# Swapping side chains in a minibinder for a Trm112 family protein

The target was a Trm112 family protein from Bacteroidota.

Target sequence: MKISTVEMLCCPFDKQDLKLHIITQNEDKITEGYFVCTECQRIYPIIKGVPIMNPDEYREFSLEQPLLEKWGLKSTPQFRLPHDTKQGDNNLSFDSN

Starting binder sequence: NLFNEVFEGHIGVMINIMDFAAEMNMSQKETEKMMEEGHREFLKRALKEVPEKYKEEIVELLGGMLEIFKMEVEIRFKRLNQ

Structure prediction before any mutation:
């Protein structure tokens, strides 16, 4: 996938901007890399030049996890960076803003 | 943008086939064959609507997306058989 085309994409979940992280490039084409949404922090890996932009229900964490780990990243089954992840936090599911 | 619309359209076709295959209890091979047919039909329609300068890249990208969906189908069928 050409870098110019990859830079035109937006997050399929919230339509916000994506930040591109290039891992492997051949000339003007990206073969491995990932997007991170600037708002929801979802990660969309690029595998063999193709971004995985499926809805969460149709993504396979076991497919993506080894690649993200190879790239020095940790992802959760919710397909987001775990930087500020709190599981079982009632405040998040409570009648919040 | 054009590429987000093309990706979302192709993904929509693939997930509809995956849902149908689960409902009809289709085999992995039958599911993959239906996905190949749906891919070909989607690609024909998409190429009529996209500028010439993007057609080669779209053919390559959607072909790669089909292969990723086949990998995901394989994983799902293995999980259901466990």
């Amino acid at each position: 996938m050409k870098i110019s085309t990859v830079e035109m994409l937006c997050c399929p979940f919230d339509k916000q901007d994506l930040k591109l992280h290039i891992i492997t490039q051949n000339e003007d084409k990206i073969t491995e890399g990932y997007f991170v949404c600037t708002e929801c922090q979802r990660i969309y890996p690029i595998i063999k030049g193709v971004p995985i932009m499926n809805p969460d229900e149709y993504r396979e964490f076991s497919l993506e996890q080894p690649l993200l780990e190879k790239w020095g990243l940790k992802s959760t089954p919710q397909f987001r960076l775990p930087h500020d992840t709190k599981q079982g936090d009632n405040n998040l599911s409570f009648d919040s803003n | 943008n054009l590429f987000n619309e093309v990706f979302e359209g192709h993904i929509g076709v693939m997930i509809n086939i995956m849902d149908f295959a689960a409902e009809m209890n289709m085999s992995q091979k039958e599911t993959e064959k239906m996905m190949e047919e749906g891919h070909r039909e989607f690609l024909k329609r998409a190429l009529k609507e996209v500028p010439e300068k993007y057609k080669e890249e779209i053919v390559e990208l959607l072909g790669g997306m089909l292969e990723i969906f086949k990998m995901e189908v394989e994983i799902r069928f293995k999980r259901l058989n466990q």

All structures and outcomes here were predicted rather than measured, so real binding may differ.

## Trial 1: M71T

The binder's M71, in helix 3, only grazed target L63. Think of M71T as a neutral swap for predicted binding. The smaller, more polar threonine also just brushed L63, and binder L61 picked up a contact with target V50. Position 71 probably lay too near the edge to matter much, and M71 stayed.

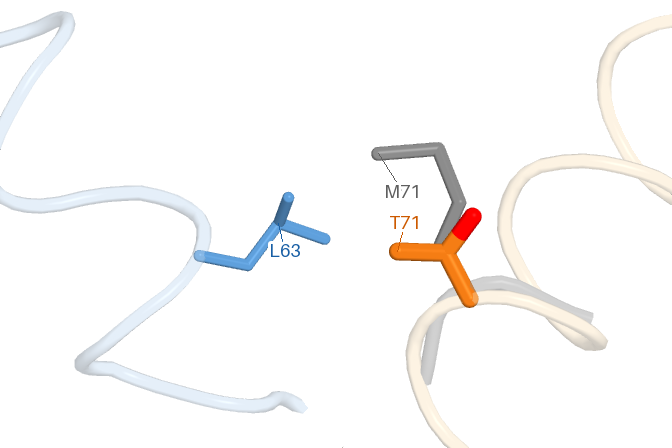
M71T beside target L63, with the old side chain gray, the new one orange and the target blue. Here and below, any dashes link polar atoms that lie close in one sampled model; the text goes by what most predictions agree on, which may be fewer bonds.

## Trial 2: I75L

Farther along helix 3, I75 rested against target E60 and L63. In the presence of I75L, predicted binding appeared unaffected. Leucine reached the same partners, suggesting that a greasy side chain of this size fitted wherever it branched. The swap was not kept.

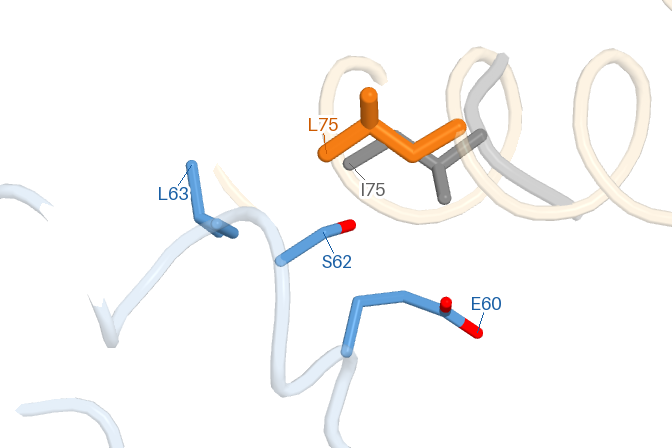
I75L with target E60, S62 and L63.

## Trial 3: F3Y and E72R

In helix 1, binder F3 lay against target T5 and M8. In helix 3, E72 hydrogen-bonded to target N54, touched target E60 and L63, and sat near the like charge of target E64. Here's the takeaway for F3Y with E72R: predicted binding deteriorated sharply.

The binder could not be placed reliably on the target, so there were no contacts to explain the loss. The added hydroxyl, the charge reversal or both could have been responsible, and both swaps were dropped.

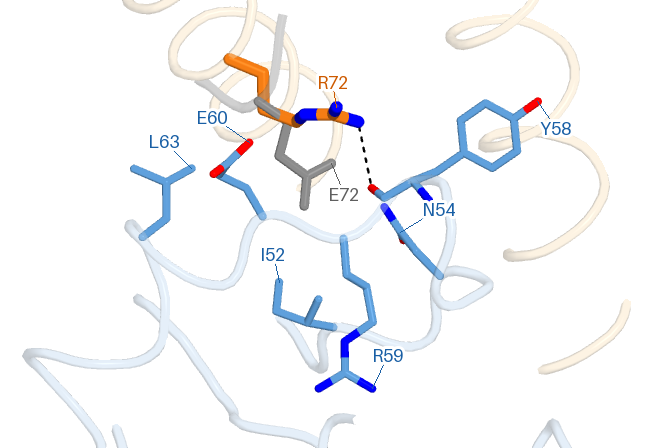
E72R among target I52, N54, Y58, R59, E60 and L63.

## Trial 4: I75K

Here I75K was examined, putting a positive charge where isoleucine had met target E60 and L63. Predicted binding was diminished by it.

Lysine still touched L63 but formed no salt bridge with E60, and losses elsewhere included the hydrogen bond from binder E72 to target N54. Since leucine had been tolerated, this site seemed to prefer nonpolar packing despite the acid nearby. I75 remained.

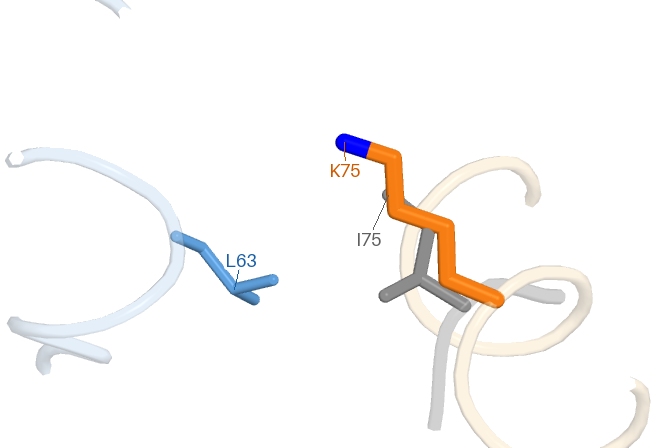
I75K near target L63, with the old binder laid onto the new pose.

## Trial 5: N4T

Binder N4, in helix 1, touched target L9 and hydrogen-bonded to the backbone of target C10. Think of N4T as making no real difference to modelled binding.

Threonine kept the bond to C10 and also bonded to the backbone of target M8, while binder N1 lost its own bond there. Gains and losses may have cancelled, with either small polar residue able to serve. N4 was retained.

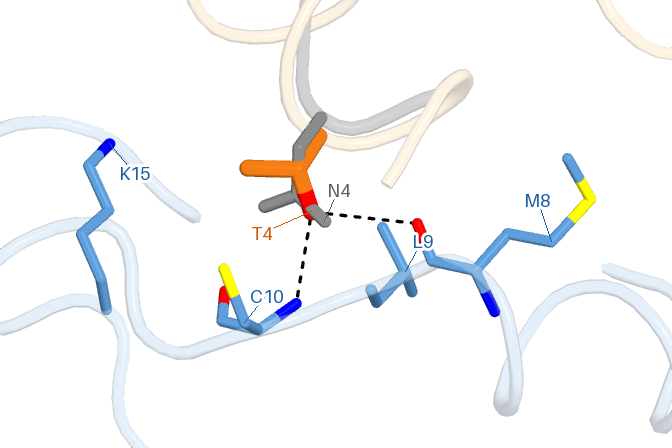
N4T with target M8, L9, C10 and K15.

## Trial 6: N1Q

In the binder's opening loop, N1 leaned on target M8 and hydrogen-bonded to its backbone. In the presence of N1Q, predicted binding appeared enhanced.

The longer glutamine hardly touched M8, and binder F7 lost its contact with target M1, so the contacts did not explain the gain. The N1Q variant became the best design so far.

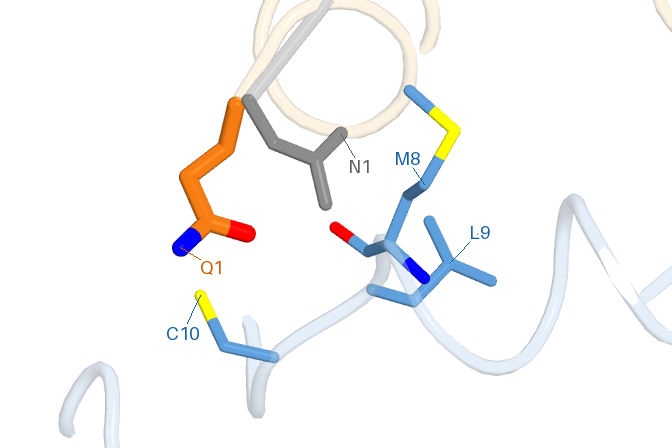
N1Q beside target M8, L9 and C10.

## Trial 7: E57D

Binder E57, in helix 3, lay against target K2 and hydrogen-bonded to its backbone and to target T5. Here's the takeaway for E57D: computed binding deteriorated.

Aspartate held on to T5 but lost K2, and binder F7 parted from target L9. The charge was unchanged, so the likely cause was reach, aspartate being one carbon shorter. E57 stayed.

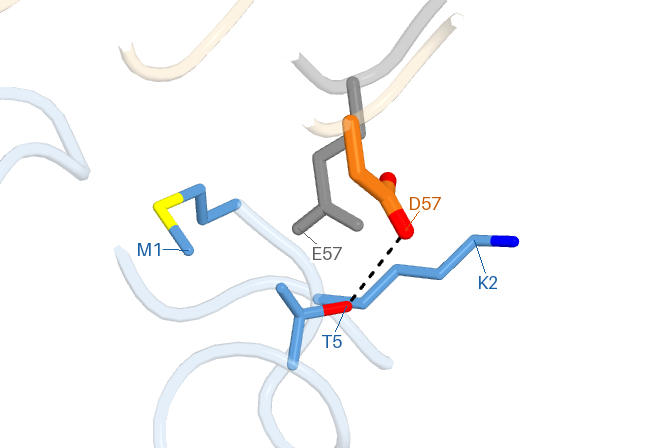
E57D with target M1, K2 and T5.

## Trial 8: N16G and L61D

Here N16G and L61D were examined together. Binder N16, in helix 1, had no lasting target contact, while L61, in helix 3, touched target M1. Predicted binding was unaffected by the pair.

Aspartate still met M1, and binder F7 traded target M53 for M1. A charge in place of leucine is often costly, so this site may have been partly open to water. Neither swap was kept.

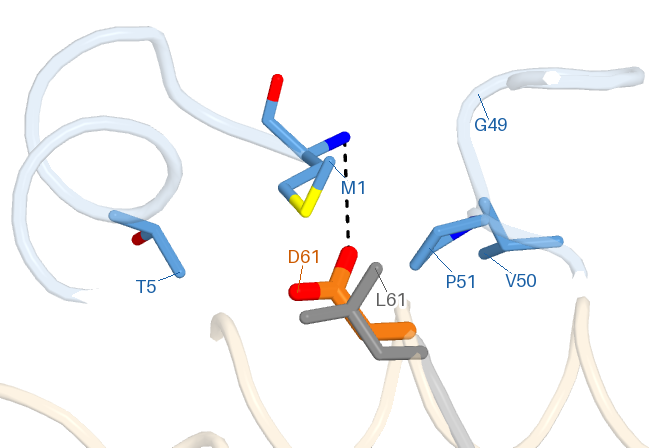
L61D among target M1, T5, G49, V50 and P51.

## Trial 9: I11N and E72K

Binder I11, in helix 1, sat against target M53 and N54, while E72 bonded to N54 and touched target E60 and L63. Think of I11N with E72K as a downgrade to predicted binding.

Asparagine kept only N54, and lysine exchanged the glutamate's contacts for a hydrogen bond to the backbone of target Y58. Lost packing at either position could have explained the decline. Both swaps were discarded.

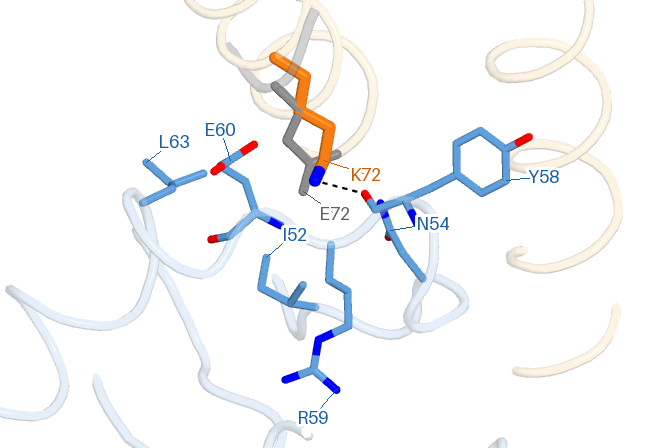
E72K near target N54, Y58, E60 and L63.

## Trial 10: Q1S and L61D

Binder Q1 only skimmed target M8, and L61 rested on target M1. In the presence of Q1S and L61D, modelled binding appeared unchanged.

Serine touched M8 and bonded to its backbone, and aspartate again kept M1. Binder F7 gained target M1 but lost target P51 and M53, perhaps offsetting the new contacts. The best design so far still carried only N1Q.

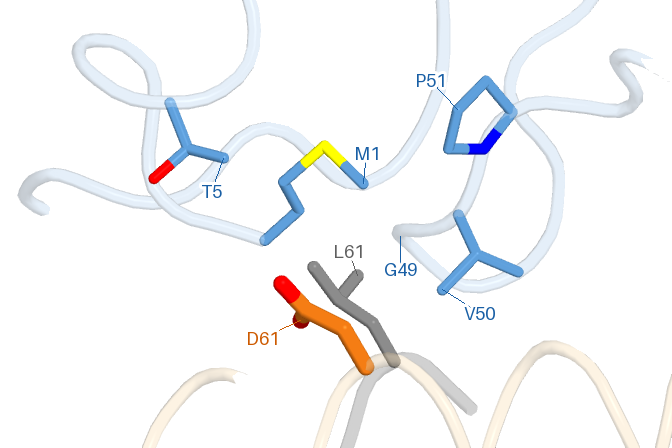
L61D with target M1, T5, G49, V50 and P51.

## Trial 11: E72M and L80K

Binder E72 bonded to target N54 and touched target L63, but held its negative charge beside target E60 and E64. L80, late in helix 3, had no regular partner on the target. Here's the takeaway for E72M with L80K: predicted binding improved.

Methionine gave up the hydrogen bond but nestled against E60 and L63 without charge repulsion, a plausible source of the gain. K80 made no lasting contact, though a longer-range attraction to this acidic region could not be excluded. Both swaps joined N1Q in the best design so far.

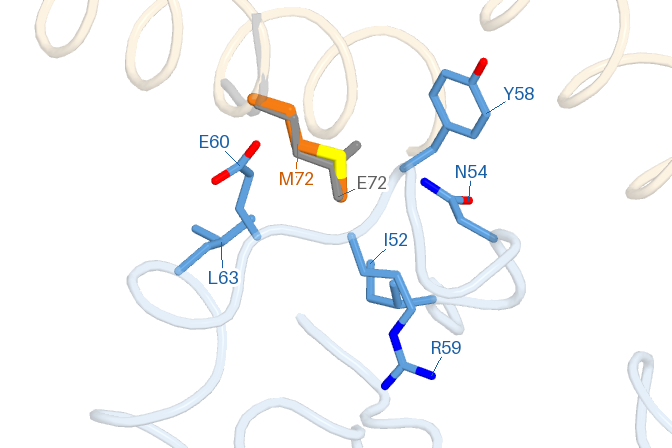
E72M among target I52, N54, E60 and L63.

## Trial 12: N4T and F7L

Here N4T and F7L were examined in helix 1, where N4 met target L9 and the C10 backbone, and F7 covered target L9 and P51. Predicted binding was diminished by them.

Threonine preserved the bond to C10, but leucine only grazed target L9, P51 and M53. Because N4T alone had been neutral earlier, loss of the broad aromatic ring was the likelier cause. Neither swap was adopted.

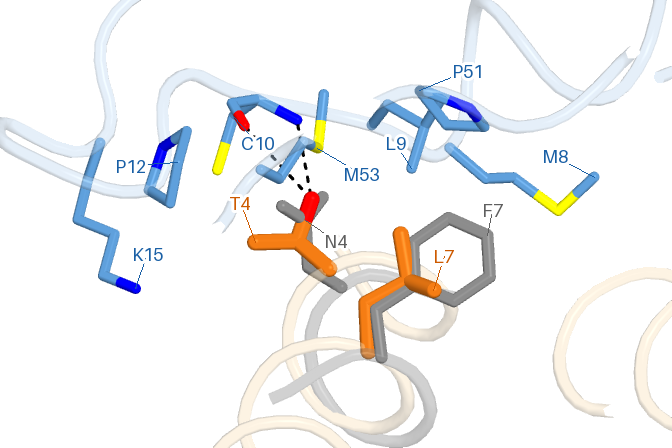
N4T and F7L with target M8, L9, C10, P51 and M53.

## Trial 13: Q28R

Binder Q28, in helix 2, had no consistent contact with the target. Think of Q28R as neutral for expected binding. Arginine found no partner either, probably because it lay too far from the interface, although binder Y54 gained a contact with target M8. Q28 remained.

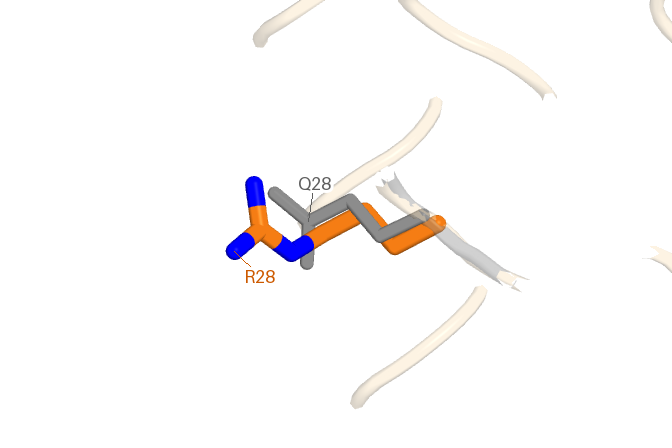
Q28R, with no target residue near enough to draw.

## Trial 14: R76D and R79M

Near the end of helix 3, R76 and R79 formed salt bridges with target E60, and R76 also bonded to the backbone of target E57. In the presence of R76D and R79M, predicted binding appeared diminished.

Aspartate set a negative charge beside E60, and methionine made no stable contact. Replacing attraction with repulsion probably hurt, though each swap's share was unknown. Both arginines stayed.

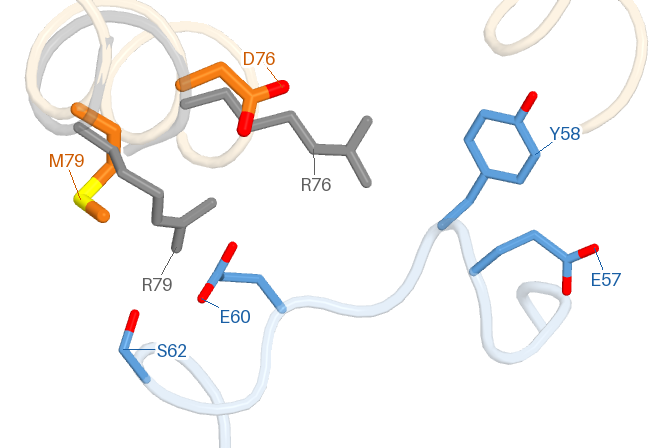
R76D and R79M near target E57, Y58, E60 and S62.

## Trial 15: E57D

E57D was tried again, now alongside the retained M72 and K80. Binder E57 had been touching and hydrogen-bonding to target K2 and T5. Here's the takeaway this time: predicted binding deteriorated greatly.

Aspartate still touched K2 but lost the hydrogen bonds, and binder I11 lost target N54. As in trial 7, the shorter acid seemed unable to hold K2 and T5 at once, and it was rejected.

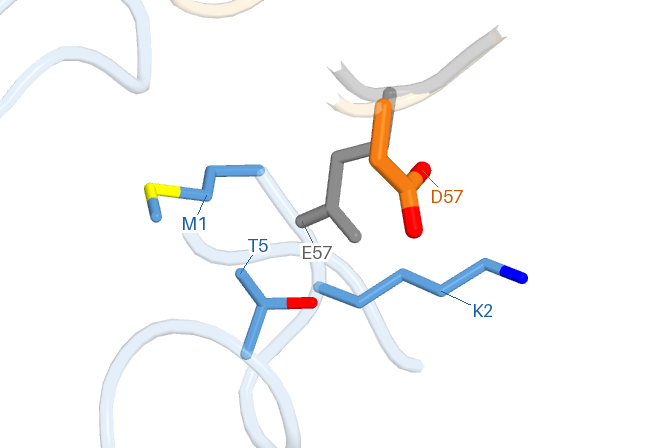
E57D beside target M1, K2 and T5.

## Trial 16: E57P and L61M

Here E57P and L61M were examined, replacing the binder's link to target K2 and T5 and the leucine on target M1. Computed binding was severely diminished by the pair.

Methionine kept M1, whereas proline merely brushed T5. Proline lacks a hydrogen-bonding side chain and can distort a helix. The E57D results made it the likelier culprit, but this trial did not separate the swaps. Both were dropped.

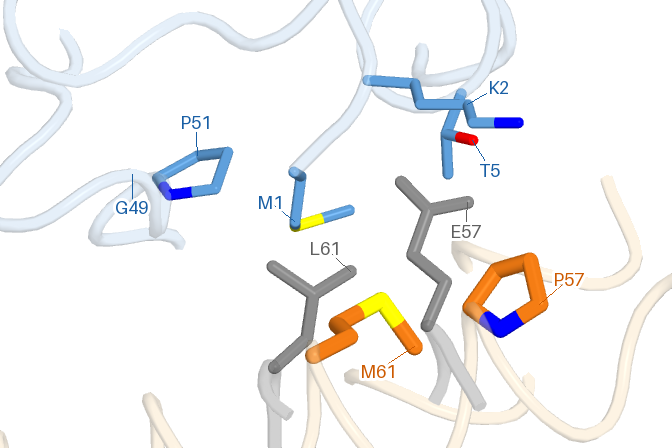
E57P and L61M with target M1, K2, T5, G49 and P51.

## Trial 17: G64S

Binder G64, in helix 3, scarcely reached target V50. Think of G64S as a neutral swap for predicted binding.

Serine touched target K48 and V50 and bonded to the K48 backbone. These contacts may only have repaid the cost of pulling a hydroxyl out of water. The swap was not kept.

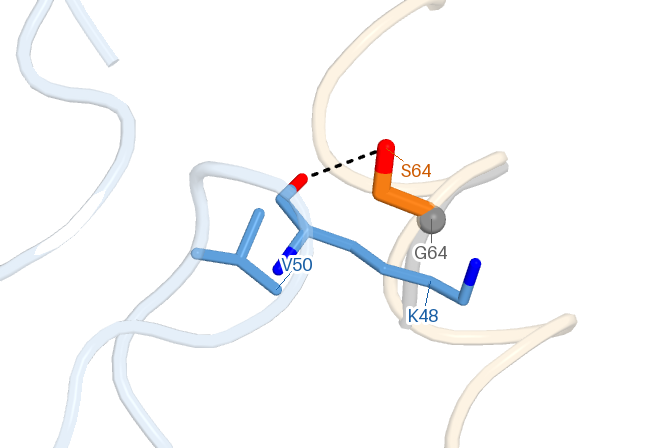
G64S beside target K48 and V50.

## Trial 18: E8R

In helix 1, binder E8 formed a salt bridge with target K15. In the presence of E8R, modelled binding appeared weakened. Arginine found no steady partner, and the likely reason was that reversing the charge removed the attraction to the lysine. E8 stayed.

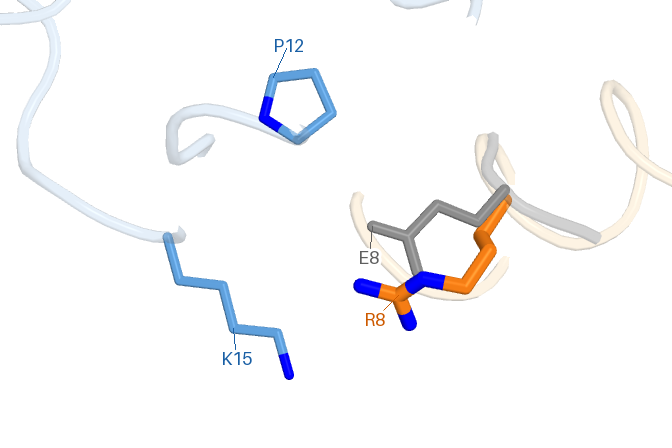
E8R near target P12 and K15.

## Trial 19: G64A

G64A added a methyl group to the binder glycine that lay almost out of reach of target V50. Here's the takeaway for G64A: predicted binding improved.

Alanine settled against V50, as did binder L61, while binder M18 lost target Y58. Serine had made those same changes without benefit, so alanine's advantage probably came from being nonpolar and better suited to a helix. The swap was kept.

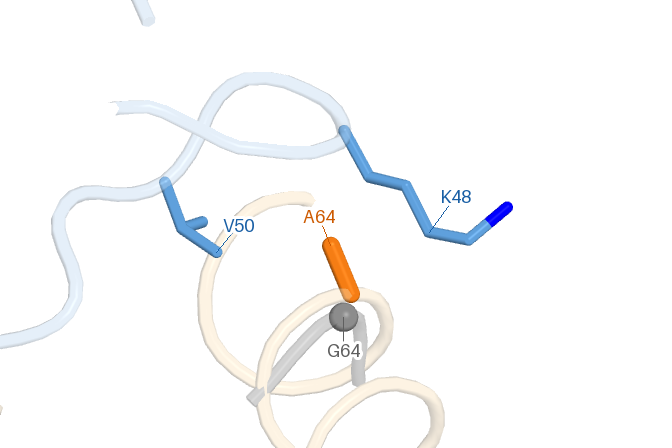
G64A beside target K48 and V50.

## The resulting design

The best design overall carried N1Q, G64A, E72M and L80K. It was predicted to bind far better than the starting design, with a confidently modelled interface.

Final binder sequence: QLFNEVFEGHIGVMINIMDFAAEMNMSQKETEKMMEEGHREFLKRALKEVPEKYKEEIVELLGAMLEIFKMMVEIRFKRKNQ

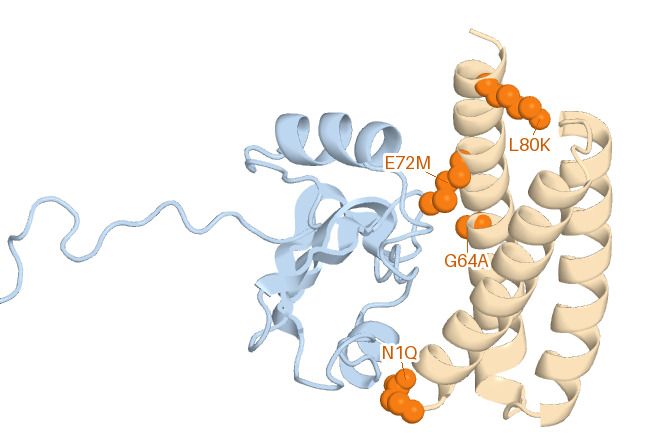
The whole final complex, with the target pale blue, the binder pale orange and the side chains that differ from the start as orange spheres.

## What this target wants from a binder

Along binder helix 1, the predictions favored an aromatic F7 over target L9 and P51, a small polar residue at position 4 for the target's C10 backbone, and glutamate over arginine at position 8, although its salt bridge was absent from the final model. Binder I11 covered target M53 and N54, and the untested I15 and D19 met target Y58. Glutamine was preferred to asparagine at position 1, for unclear reasons.

Along helix 3, they favored the full reach of E57 toward target K2 and T5, a small nonpolar A64 against target V50, and isoleucine or leucine at position 75 against target L63. Around target E60, the preferred arrangement combined uncharged M72, which arrived together with K80, with salt bridges from R76 and R79. Binder positions 28, 61 and 71 appeared more forgiving.

The predictions argued most clearly against shortening binder E57, and also against positive charges at positions 8 and 75. Evidence from paired swaps, which was less certain, weighed against proline at 57, shrinking F7, removing the arginines at 76 and 79, and placing lysine or arginine at 72.